# Reading a nanobody interface on DEBT-91, substitution by substitution

The most distinctive residue of this site is a tyrosine at the end of a helix, an aromatic surface with charged residues nearby. It belongs to potassium channel modulatory factor DEBT-91 from the Culex pipiens complex, and the binder is a nanobody. The structures and the verdicts below were all computed; no affinity was measured, so whether any candidate really binds is unknown.

Target sequence: MSAQTKQTCDKCRTGPLGGLRYVCLVCKNFHLCEECYERKCTKSNHRAFHPMQPIVPLNDLYKVLKNLEPSQIKNIYSCPYCGDEDLSISTLTEHCLEYHFTKSCNVRCPICVIQPRIQPNTRDALNKNALCRKAVC

Starting nanobody: QVQLQESGGGLVQAGGSLRLSCAASGSSISDAASGWYRQAPGKQREFVAISGRLRTRYAGSVKGRFTISRDNAKNTVYLQMNSLEPEDTAVYYCNVELTDDDYWGQGTQVTVSA

Structure prediction before any mutation:
């Protein structure tokens, strides 16, 4: 059982969150349930404008992504700088290097949040390393 | 610090065109990401267009009608807006990302009448 399946909402304390949850990409360790996310809830250092990464358990993927084929599930990442969503590992990395190239490391890497284990020597691993050198590490 | 001054807004009839300008002073924007956002009354500010290192990106609602460009010699970013619709009515803001700072202009009003 991963730590992500035991997470509670940091605003309303509902949990454990078994369905869709949102992880703040600016705050160190801050999660919201779907209801608190939709209401733009804040607490402590978390602000409504902080980009958040949705985390979807596989059994709820249909509800969140609505009618997407399984091959389309790769587009799940959000930009930690501007919140642009529906990015793949490669398009997230290209987006950040192209449009946020002056930003320094002050945000969490969404790739590390969702998929911390990537097979080495793959295109996905190269993209993760490029982003982590710029954005999150 | 960088200061941004927008101009070129105004009243135009639907189907018309406007060209917005954003002149920067205080620092060069040649190595910065530059873009345009807009805010209609009672709505949140929304993305319109951005010029990155090598590419441009547009919001879906303006793609094909709006063109972002820049003139580094004049330290200026432009937004050419064609085929304007009443839904494009908003205050348009220039944005420049330089290091970890975001710089914003004061905004210029664009009003598109039916």
């Amino acid at each position: 059982m991963s730590a992500q399946t035991k997470q509670t909402c940091d605003k309303c304390r509902t949990g454990p969150l078994g369905g869709l949850r949102y992880v703040c990409l600016v705050c160190k360790n801050f999660h919201l349930c779907e209801e608190c996310y939709e209401r733009k809830c804040t607490k402590s250092n978390h602000r409504a404008f902080h980009p958040m990464q949705p985390i979807v358990p596989l059994n709820d993927l249909y509800k969140v992504l609505k009618n997407l084929e399984p091959s389309q599930i790769k587009n799940i990442y959000s930009c930690p700088y501007c919140g642009d969503e529906d990015l793949s590992i490669s398009t997230l990395t290209e987006h950040c290097l192209e449009y946020h190239f002056t930003k320094s490391c002050n945000v969490r890497c969404p790739i590390c949040v969702i998929q911390p284990r990537i097979q080495p020597n793959t295109r996905d691993a190269l993209n993760k390393n490029a982003l982590c050198r710029k954005a999150v590490c | 610090q960088v200061q941004l001054q927008e101009s070129g807004g105004g009243l135009v009839q639907a189907g018309g065109s406007l060209r917005l300008s954003c002149a920067a002073s205080g620092s060069s924007i040649s190595d910065a990401a530059s873009g345009w956002y807009r805010q209609a009354p009672g709505k949140q500010r929304e993305f319109v267009a951005i010029s990155g290192r090598l590419r441009t990106r547009y919001a879906g609602s303006v793609k094909g009608r709006f063109t972002i460009s820049r003139d580094n010699a004049k330290n200026t970013v432009y937004l050419q807006m064609n085929s304007l619709e009443p839904e494009d009515t908003a205050v348009y803001y220039c944005n420049v990302e330089l290091t970890d700072d975001d710089y914003w202009g004061q905004g210029t009003q664009v009003t598109v009448s039916a």

Numbering is sequential along each chain. That tyrosine is the target's Tyr99. In the starting model, the binder's Ile50 and Arg57, both in CDR2, lay against it, and Arg57 also formed a salt bridge with the target's Asp84. Other CDR2 residues bonded through their backbones to the target's Glu98. In CDR3, Asp102 paired with the target's Lys103. This design was the first baseline.

## Ile50Val, Gly52Leu, Arg55Lys, Thr56Met

Swapped into the baseline, valine in place of Ile50, leucine in place of Gly52, lysine in place of Arg55 and methionine in place of Thr56 were predicted to impair binding badly. Ile50 had rested on the target's Tyr99, Gly52 had only grazed that region, and Arg55 and Thr56 had bonded through their backbones to Glu98 and Tyr99. The model could no longer place the candidate with confidence. Leucine's added bulk at position 52 may have contributed, but four substitutions came together. The baseline stayed.

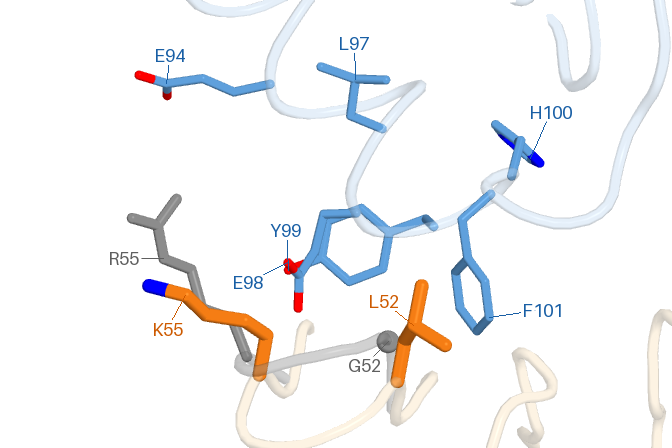
Lysine in place of Arg55 and leucine in place of Gly52 (orange; old side chains gray), laid onto the earlier pose near the target's Glu98, Tyr99 and Phe101 (blue). Dashes in these pictures mark polar contacts in a single prediction; the description keeps to bonds found in a majority of the models.

## Ile50Met, Gly52Trp, Thr56Ile, Leu98Met

Predicted affinity annotation for methionine in place of Ile50, tryptophan in place of Gly52, isoleucine in place of Thr56 and methionine in place of Leu98: a large decline from the baseline. The binder's Leu98, in CDR3, had made only slight contact with the target's Thr102, while the other three sat around Tyr99. No reliable pose survived. Tryptophan is far larger than glycine and may have crowded the site, though the candidate does not isolate it. Nothing was carried forward.

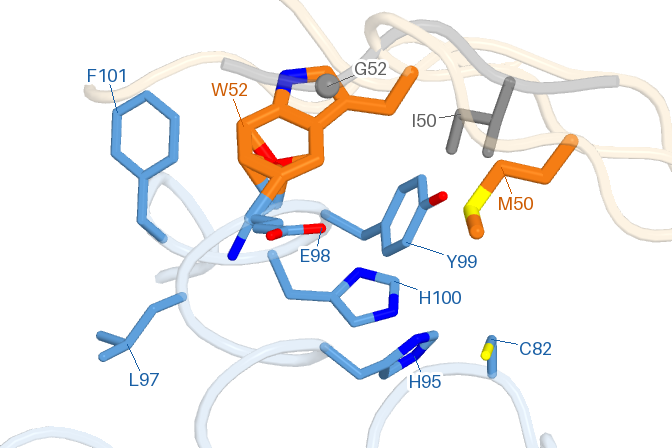
Tryptophan in place of Gly52 and methionine in place of Ile50, with the target's Glu98, Tyr99 and Phe101 among the residues drawn.

## Arg55Gly, Asp100Gly

Binding-wise, the candidate with glycine in place of both Arg55 and Asp100 was predicted to be plainly impaired. Arg55 had bonded to the target's Glu98 through its backbone and lain against it; the side chain of Asp100 had hydrogen-bonded to the target's Ser104. Glycine has no side chain with which to repeat the Ser104 bonds, but the uncertain new pose does not show whether that caused the decline. The baseline was kept.

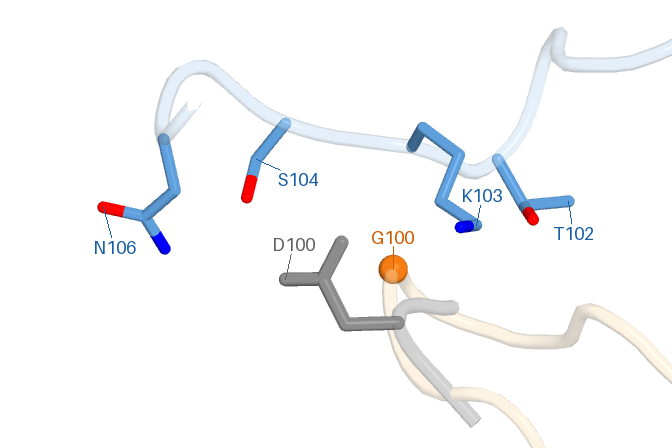
Glycine in place of Asp100, near the target's Thr102, Lys103 and Ser104.

## Asp31Gly, Ala32Ser, Thr99Val, Asp100Glu

Swapped into the baseline, glycine in place of Asp31, serine in place of Ala32, valine in place of Thr99 and glutamate in place of Asp100 were expected to impair binding severely. The two CDR1 residues, 31 and 32, had touched the target's Phe101 only lightly. Thr99 had used its backbone to bond Thr102, and Asp100 had held Ser104. Glutamate even keeps the negative charge at position 100, so the old contacts do not explain so large a loss. The baseline was unchanged.

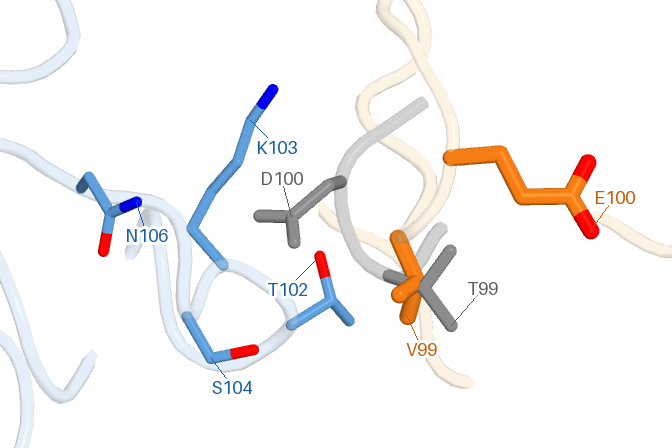
Glutamate in place of Asp100 and valine in place of Thr99, near the target's Thr102, Lys103 and Ser104.

## Asp31Trp, Arg55Lys, Thr56Met, Thr99Leu

Predicted affinity annotation for tryptophan in place of Asp31, lysine in place of Arg55, methionine in place of Thr56 and leucine in place of Thr99: a plain decline from the baseline. Positions 55, 56 and 99 had all bonded to the target through their backbones, and Asp31 had contributed little. With no dependable pose to compare, the contacts do not say which substitution did the damage. None was adopted.

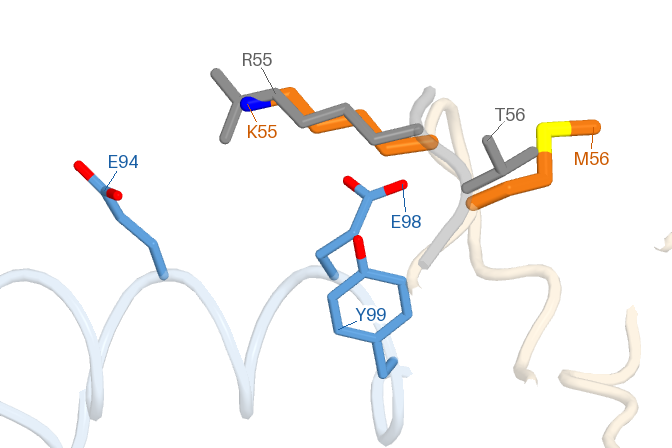
Lysine in place of Arg55 and methionine in place of Thr56, near the target's Glu94, Glu98 and Tyr99.

## Leu54Ile, Thr56Ile, Thr99Val, Asp102Gly

Binding-wise, the candidate with isoleucine in place of Leu54 and Thr56, valine in place of Thr99 and glycine in place of Asp102 was predicted to be much impaired. Leu54, Thr56 and Thr99 had made backbone bonds to the target; Asp102 had formed the salt bridge with its Lys103. Glycine carries no charge to pair with that lysine, a likely part of the loss, though not separable from the rest. The baseline stood.

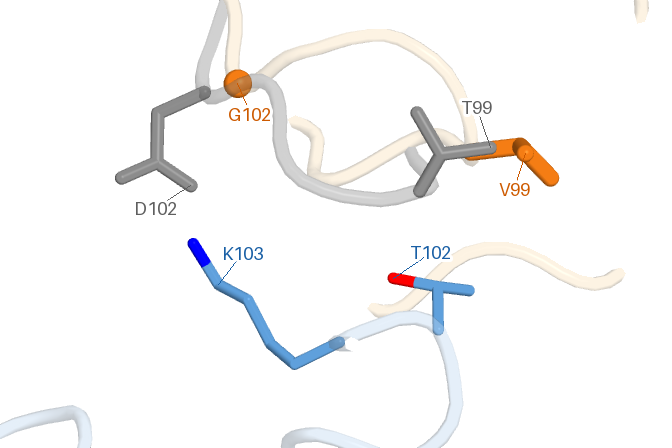
Valine in place of Thr99 and glycine in place of Asp102, laid onto the earlier pose near the target's Thr102 and Lys103.

## Arg57Lys, Tyr58Asp, Thr99Asn, Asp100Gly

Swapped into the baseline, lysine in place of Arg57, aspartate in place of Tyr58, asparagine in place of Thr99 and glycine in place of Asp100 were predicted to boost binding greatly. Lysine kept both the salt bridge to the target's Asp84 and the contact with Tyr99, presumably because it preserves the positive charge. Position 58 had no steady contact before or after.

In CDR3, Asn99 lost the backbone bond to Thr102 and Gly100 gave up the Ser104 contacts, but Gly100 gained a backbone-to-backbone bond with Thr102. Glu97 lost its own backbone bond there. The binder's framework also gained contacts: Tyr37 with the target's Cys82, Gln44 with its Tyr37 and Arg45 with its Phe49. Which substitution brought the gain is unresolved. All four were carried forward in the new baseline.

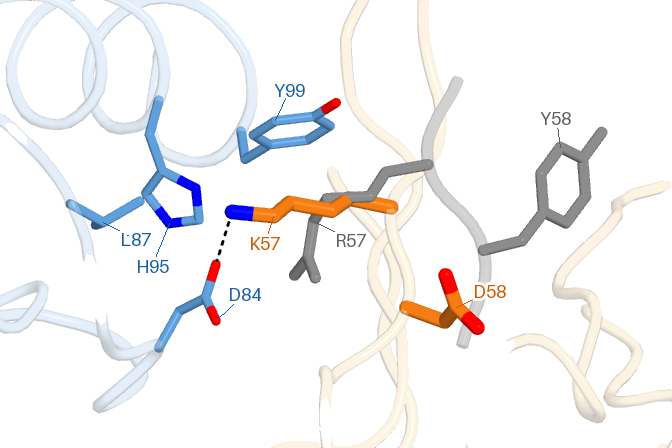
Lysine in place of Arg57 and aspartate in place of Tyr58, near the target's Asp84, His95 and Tyr99.

## Lys57Gly, Gly100Val

Predicted affinity annotation for glycine in place of Lys57 and valine in place of Gly100: a large decline from the new baseline. Lys57 had bridged to the target's Asp84 and rested on Tyr99; Gly100 had bonded to Thr102 through its backbone. The model lost confidence in the placement. Glycine cannot supply the positive charge that Asp84 had been paired with, a probable contributor, although valine changed CDR3 at the same time. Both were dropped.

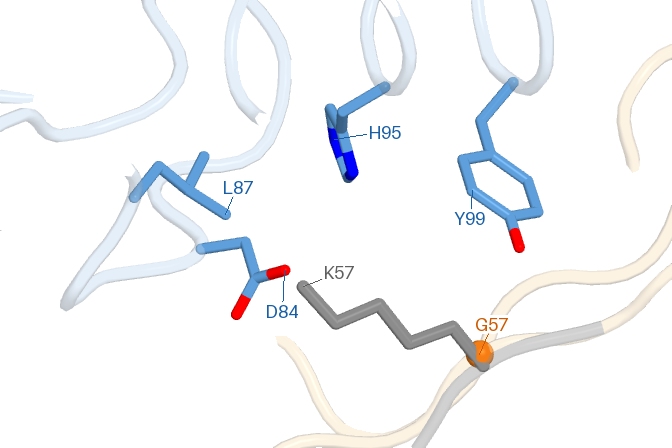
Glycine in place of Lys57, laid onto the earlier pose near the target's Asp84, His95 and Tyr99.

## Ser34Ala, Arg55Lys, Asp58Ser, Gly100Asp

Binding-wise, the candidate with alanine in place of Ser34, lysine in place of Arg55, serine in place of Asp58 and aspartate in place of Gly100 was predicted to be essentially unchanged. Positions 34 and 58 had no steady contact either way, and Lys55 kept every contact of Arg55. Asp100 regained its side-chain bonds to the target's Ser104 while keeping the backbone bond to Thr102. Those extra bonds apparently added little, unless another substitution offset them. The baseline was retained.

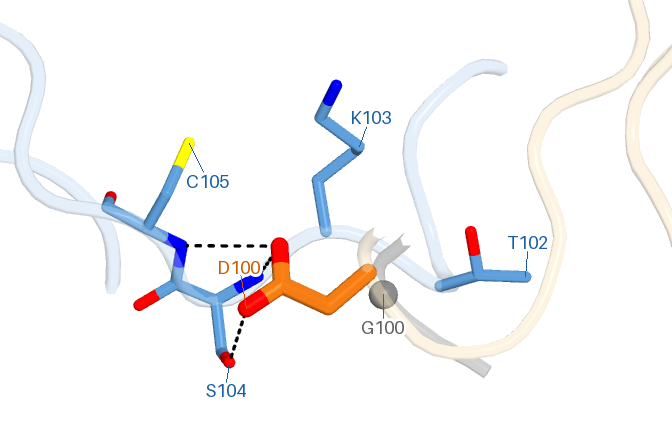
Aspartate in place of Gly100, near the target's Thr102, Lys103 and Ser104.

## Arg53Glu, Gly100Arg

Swapped into the baseline, glutamate in place of Arg53 and arginine in place of Gly100 were predicted to impair binding heavily. Arg53 had bonded to the target's Glu98 through its backbone and lain against Phe101. Glutamate puts a negative charge beside the negative Glu98, and repulsion may have helped to unsettle the pose, though the large arginine in CDR3 is an equal suspect. Neither was kept.

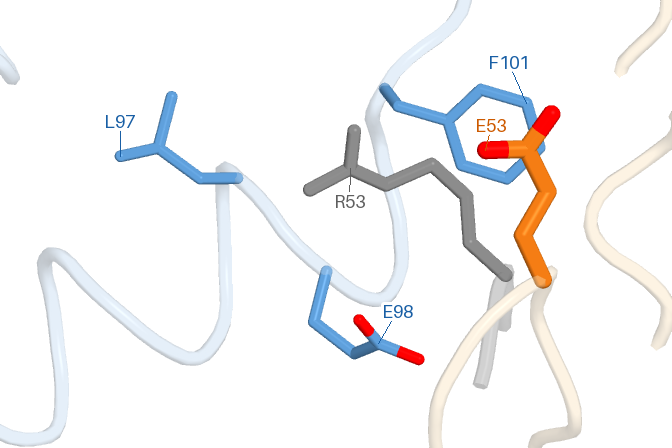
Glutamate in place of Arg53, laid onto the earlier pose near the target's Glu98 and Phe101.

## Arg53His, Glu97Asn

Predicted affinity annotation for histidine in place of Arg53 and asparagine in place of Glu97: a large decline from the baseline. Arg53 had contacted the target's Glu98 and Phe101, while Glu97, in CDR3, had hydrogen-bonded to His100 and lain against Lys103. Asparagine lacks the negative charge that suited this basic patch, which may explain part of the loss; the histidine's share is unknown. The baseline remained.

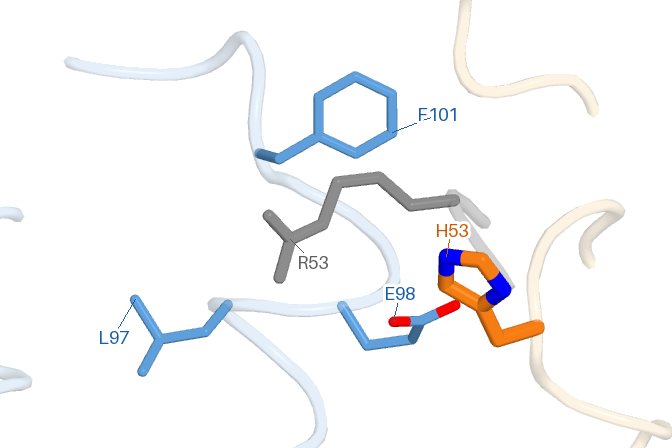
Histidine in place of Arg53, laid onto the earlier pose near the target's Glu98 and Phe101.

## Arg55Pro, Thr56Asn, Glu97Asp, Gly100Gln

Binding-wise, the candidate with proline in place of Arg55, asparagine in place of Thr56, aspartate in place of Glu97 and glutamine in place of Gly100 was predicted to be severely impaired. Residues 55, 56 and 100 had all relied on backbone bonds, to the target's Glu98, Tyr99 and Thr102 respectively, and Glu97 had held His100. Proline's rigid ring may have disturbed the CDR2 backbone, but the other three changes could also have contributed. None was adopted.

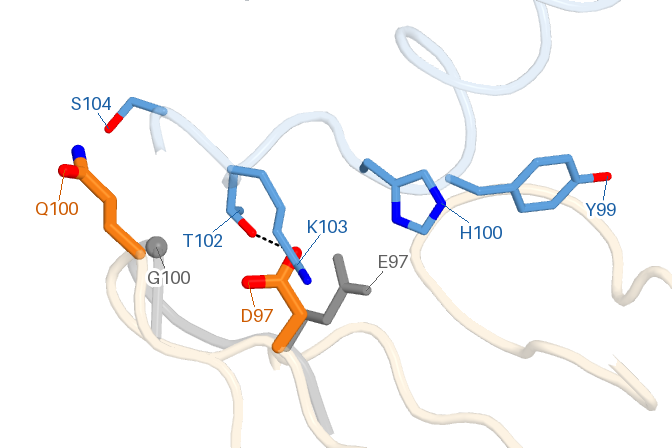
Aspartate in place of Glu97 and glutamine in place of Gly100, near the target's His100, Thr102 and Lys103.

## Asp31Tyr, Arg55Ile, Lys57Ala, Glu97Asp

Swapped into the baseline, tyrosine in place of Asp31, isoleucine in place of Arg55, alanine in place of Lys57 and aspartate in place of Glu97 were expected to impair binding greatly. Lys57's partners were the target's Asp84 and Tyr99, and Glu97's were His100 and Lys103. Alanine is uncharged and cannot replace the salt bridge to Asp84, probably one cause among several. The baseline was left alone.

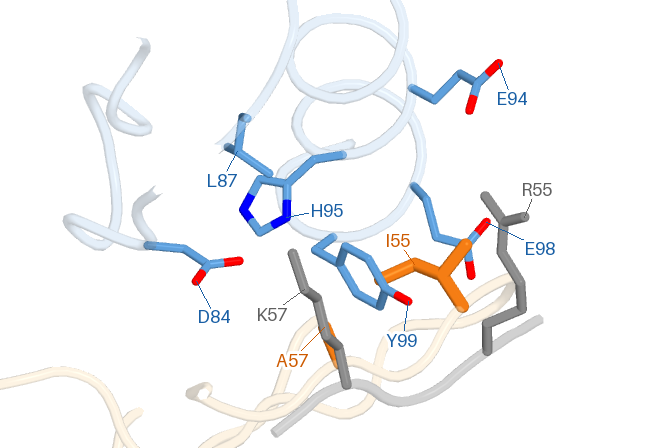
Isoleucine in place of Arg55 and alanine in place of Lys57, laid onto the earlier pose near the target's Asp84, Glu98 and Tyr99.

## Gly52Glu, Lys57Tyr, Gly100Leu, Asp102Leu

Predicted affinity annotation for glutamate in place of Gly52, tyrosine in place of Lys57, and leucine in place of Gly100 and Asp102: a large decline from the baseline. Tyrosine and leucine removed the charges that had paired with the target's Asp84 and Lys103. Losing both salt bridges plausibly hurt, although the changes at 52 and 100 cloud the reading. All four were rejected.

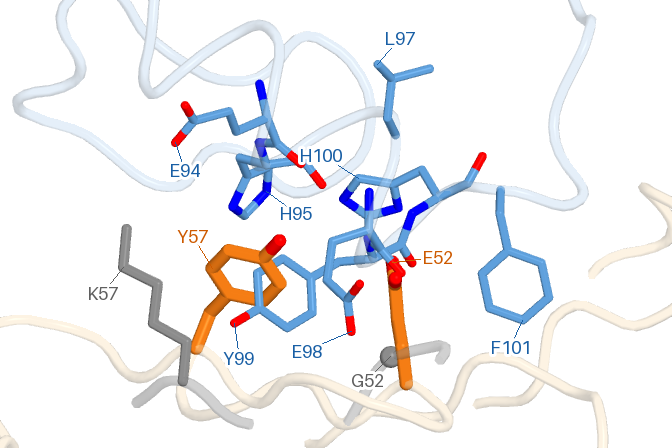
Tyrosine in place of Lys57 and glutamate in place of Gly52, laid onto the earlier pose near the target's Glu98, Tyr99 and Phe101.

## Lys57Tyr, Asp102Trp

Binding-wise, the candidate with tyrosine in place of Lys57 and tryptophan in place of Asp102 was predicted to be much impaired. Only the two salt-bridge positions changed here. An aromatic residue might have stacked on the target's Tyr99, but neither newcomer carries the charge needed to pair with Asp84 or Lys103, the likeliest reason for the loss. How the damage divides between them is unknown. The baseline held.

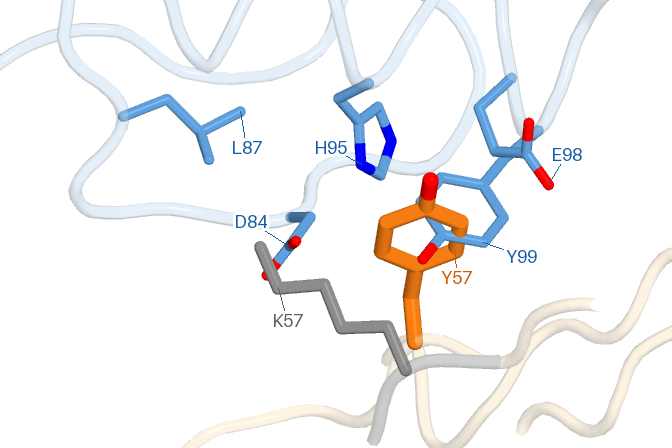
Tyrosine in place of Lys57, laid onto the earlier pose near the target's Asp84, Glu98 and Tyr99.

## Arg55Gly, Leu98Glu

Swapped into the baseline, glycine in place of Arg55 and glutamate in place of the binder's Leu98 were predicted to boost binding plainly. Gly55 lost the side-chain contacts with the target's Glu98 and Tyr99 but kept the backbone bond to Glu98, which suggests that arginine's side chain was dispensable. Position 98 touched Thr102 only slightly, before and after. Nearby, Leu54 came to rest on the target's Glu98 and Gly100 gained a second backbone bond to Thr102, while Arg53 lost one of its bonds to Glu98. The two substitutions were not separated; both entered the baseline.

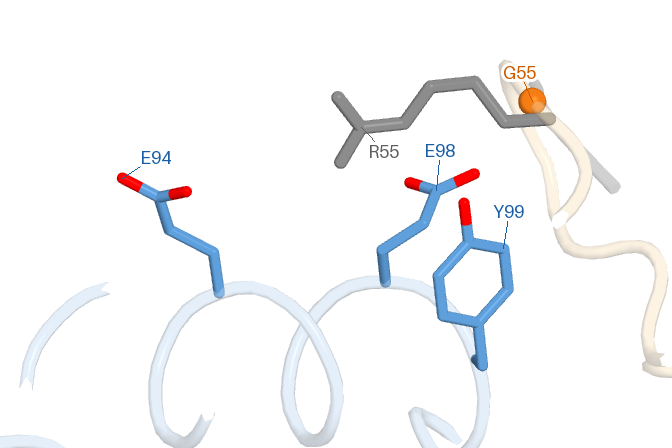
Glycine in place of Arg55, near the target's Glu94, Glu98 and Tyr99.

## Gly52Phe, Asp102Gln

Predicted affinity annotation for phenylalanine in place of Gly52 and glutamine in place of Asp102: a large decline from the baseline. Gly52 had brushed the target's Glu98, Tyr99 and Phe101, and Asp102 had paired with Lys103. Glutamine is polar but uncharged, so it cannot restore that salt bridge; phenylalanine's bulk may also have mattered. Neither was carried forward.

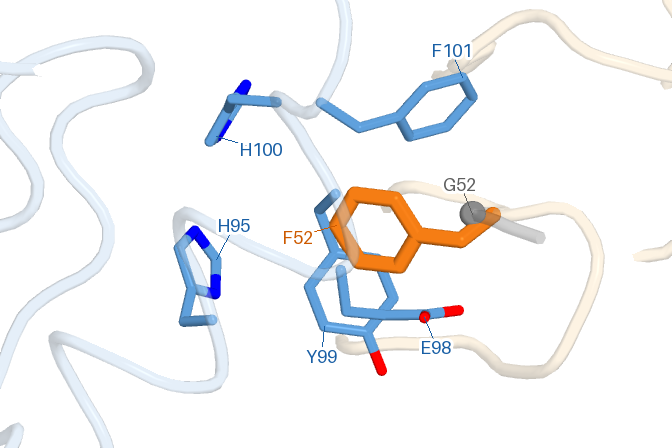
Phenylalanine in place of Gly52, laid onto the earlier pose near the target's Glu98, Tyr99 and Phe101.

## The final design

The best candidate overall was the one that added glycine at 55 and glutamate at 98 to the earlier lysine at 57, aspartate at 58, asparagine at 99 and glycine at 100. It was predicted to be far better than the start, with moderate confidence in its interface.

Final nanobody: QVQLQESGGGLVQAGGSLRLSCAASGSSISDAASGWYRQAPGKQREFVAISGRLGTKDAGSVKGRFTISRDNAKNTVYLQMNSLEPEDTAVYYCNVEENGDDYWGQGTQVTVSA

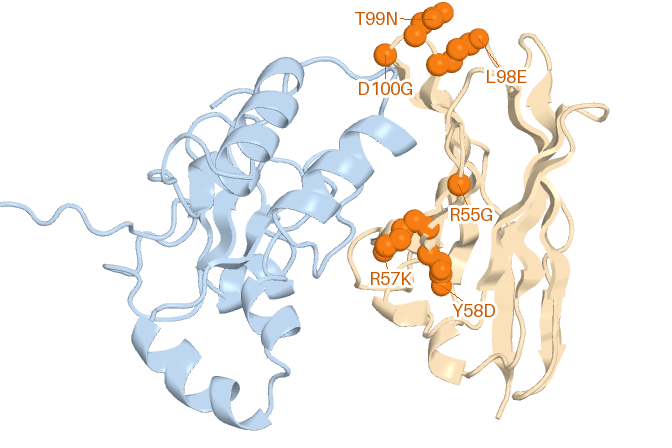
The whole final complex, target pale blue and binder pale orange, with side chains that differ from the start shown as orange spheres.

## What this target wants from a binder

The predictions favor opposite charges at two points: a positive residue at binder position 57 for the target's Asp84, where arginine and lysine both served, and aspartate at 102 for Lys103. Every uncharged replacement at either position fell in a much worse candidate, though always alongside other changes. Glutamate at 97 suits His100 and Lys103; asparagine and aspartate there appeared only in losing combinations.

Around Tyr99 and Glu98, the predictions favor isoleucine at 50, arginine at 53 and a small residue at 52, where leucine, tryptophan, glutamate and phenylalanine all accompanied large losses. Positions 54 to 56 contribute mainly through their backbones. Glycine at 55 appeared in one losing and one winning candidate, so its value depends on context.

At position 100, glycine and aspartate were both compatible with the improved design, whereas valine, leucine, glutamine and arginine came only with large losses. What to avoid, then, is removing the paired charges, adding bulk at 52, or placing a negative charge at 53. Because no substitution was tested alone, each of these lessons remains provisional.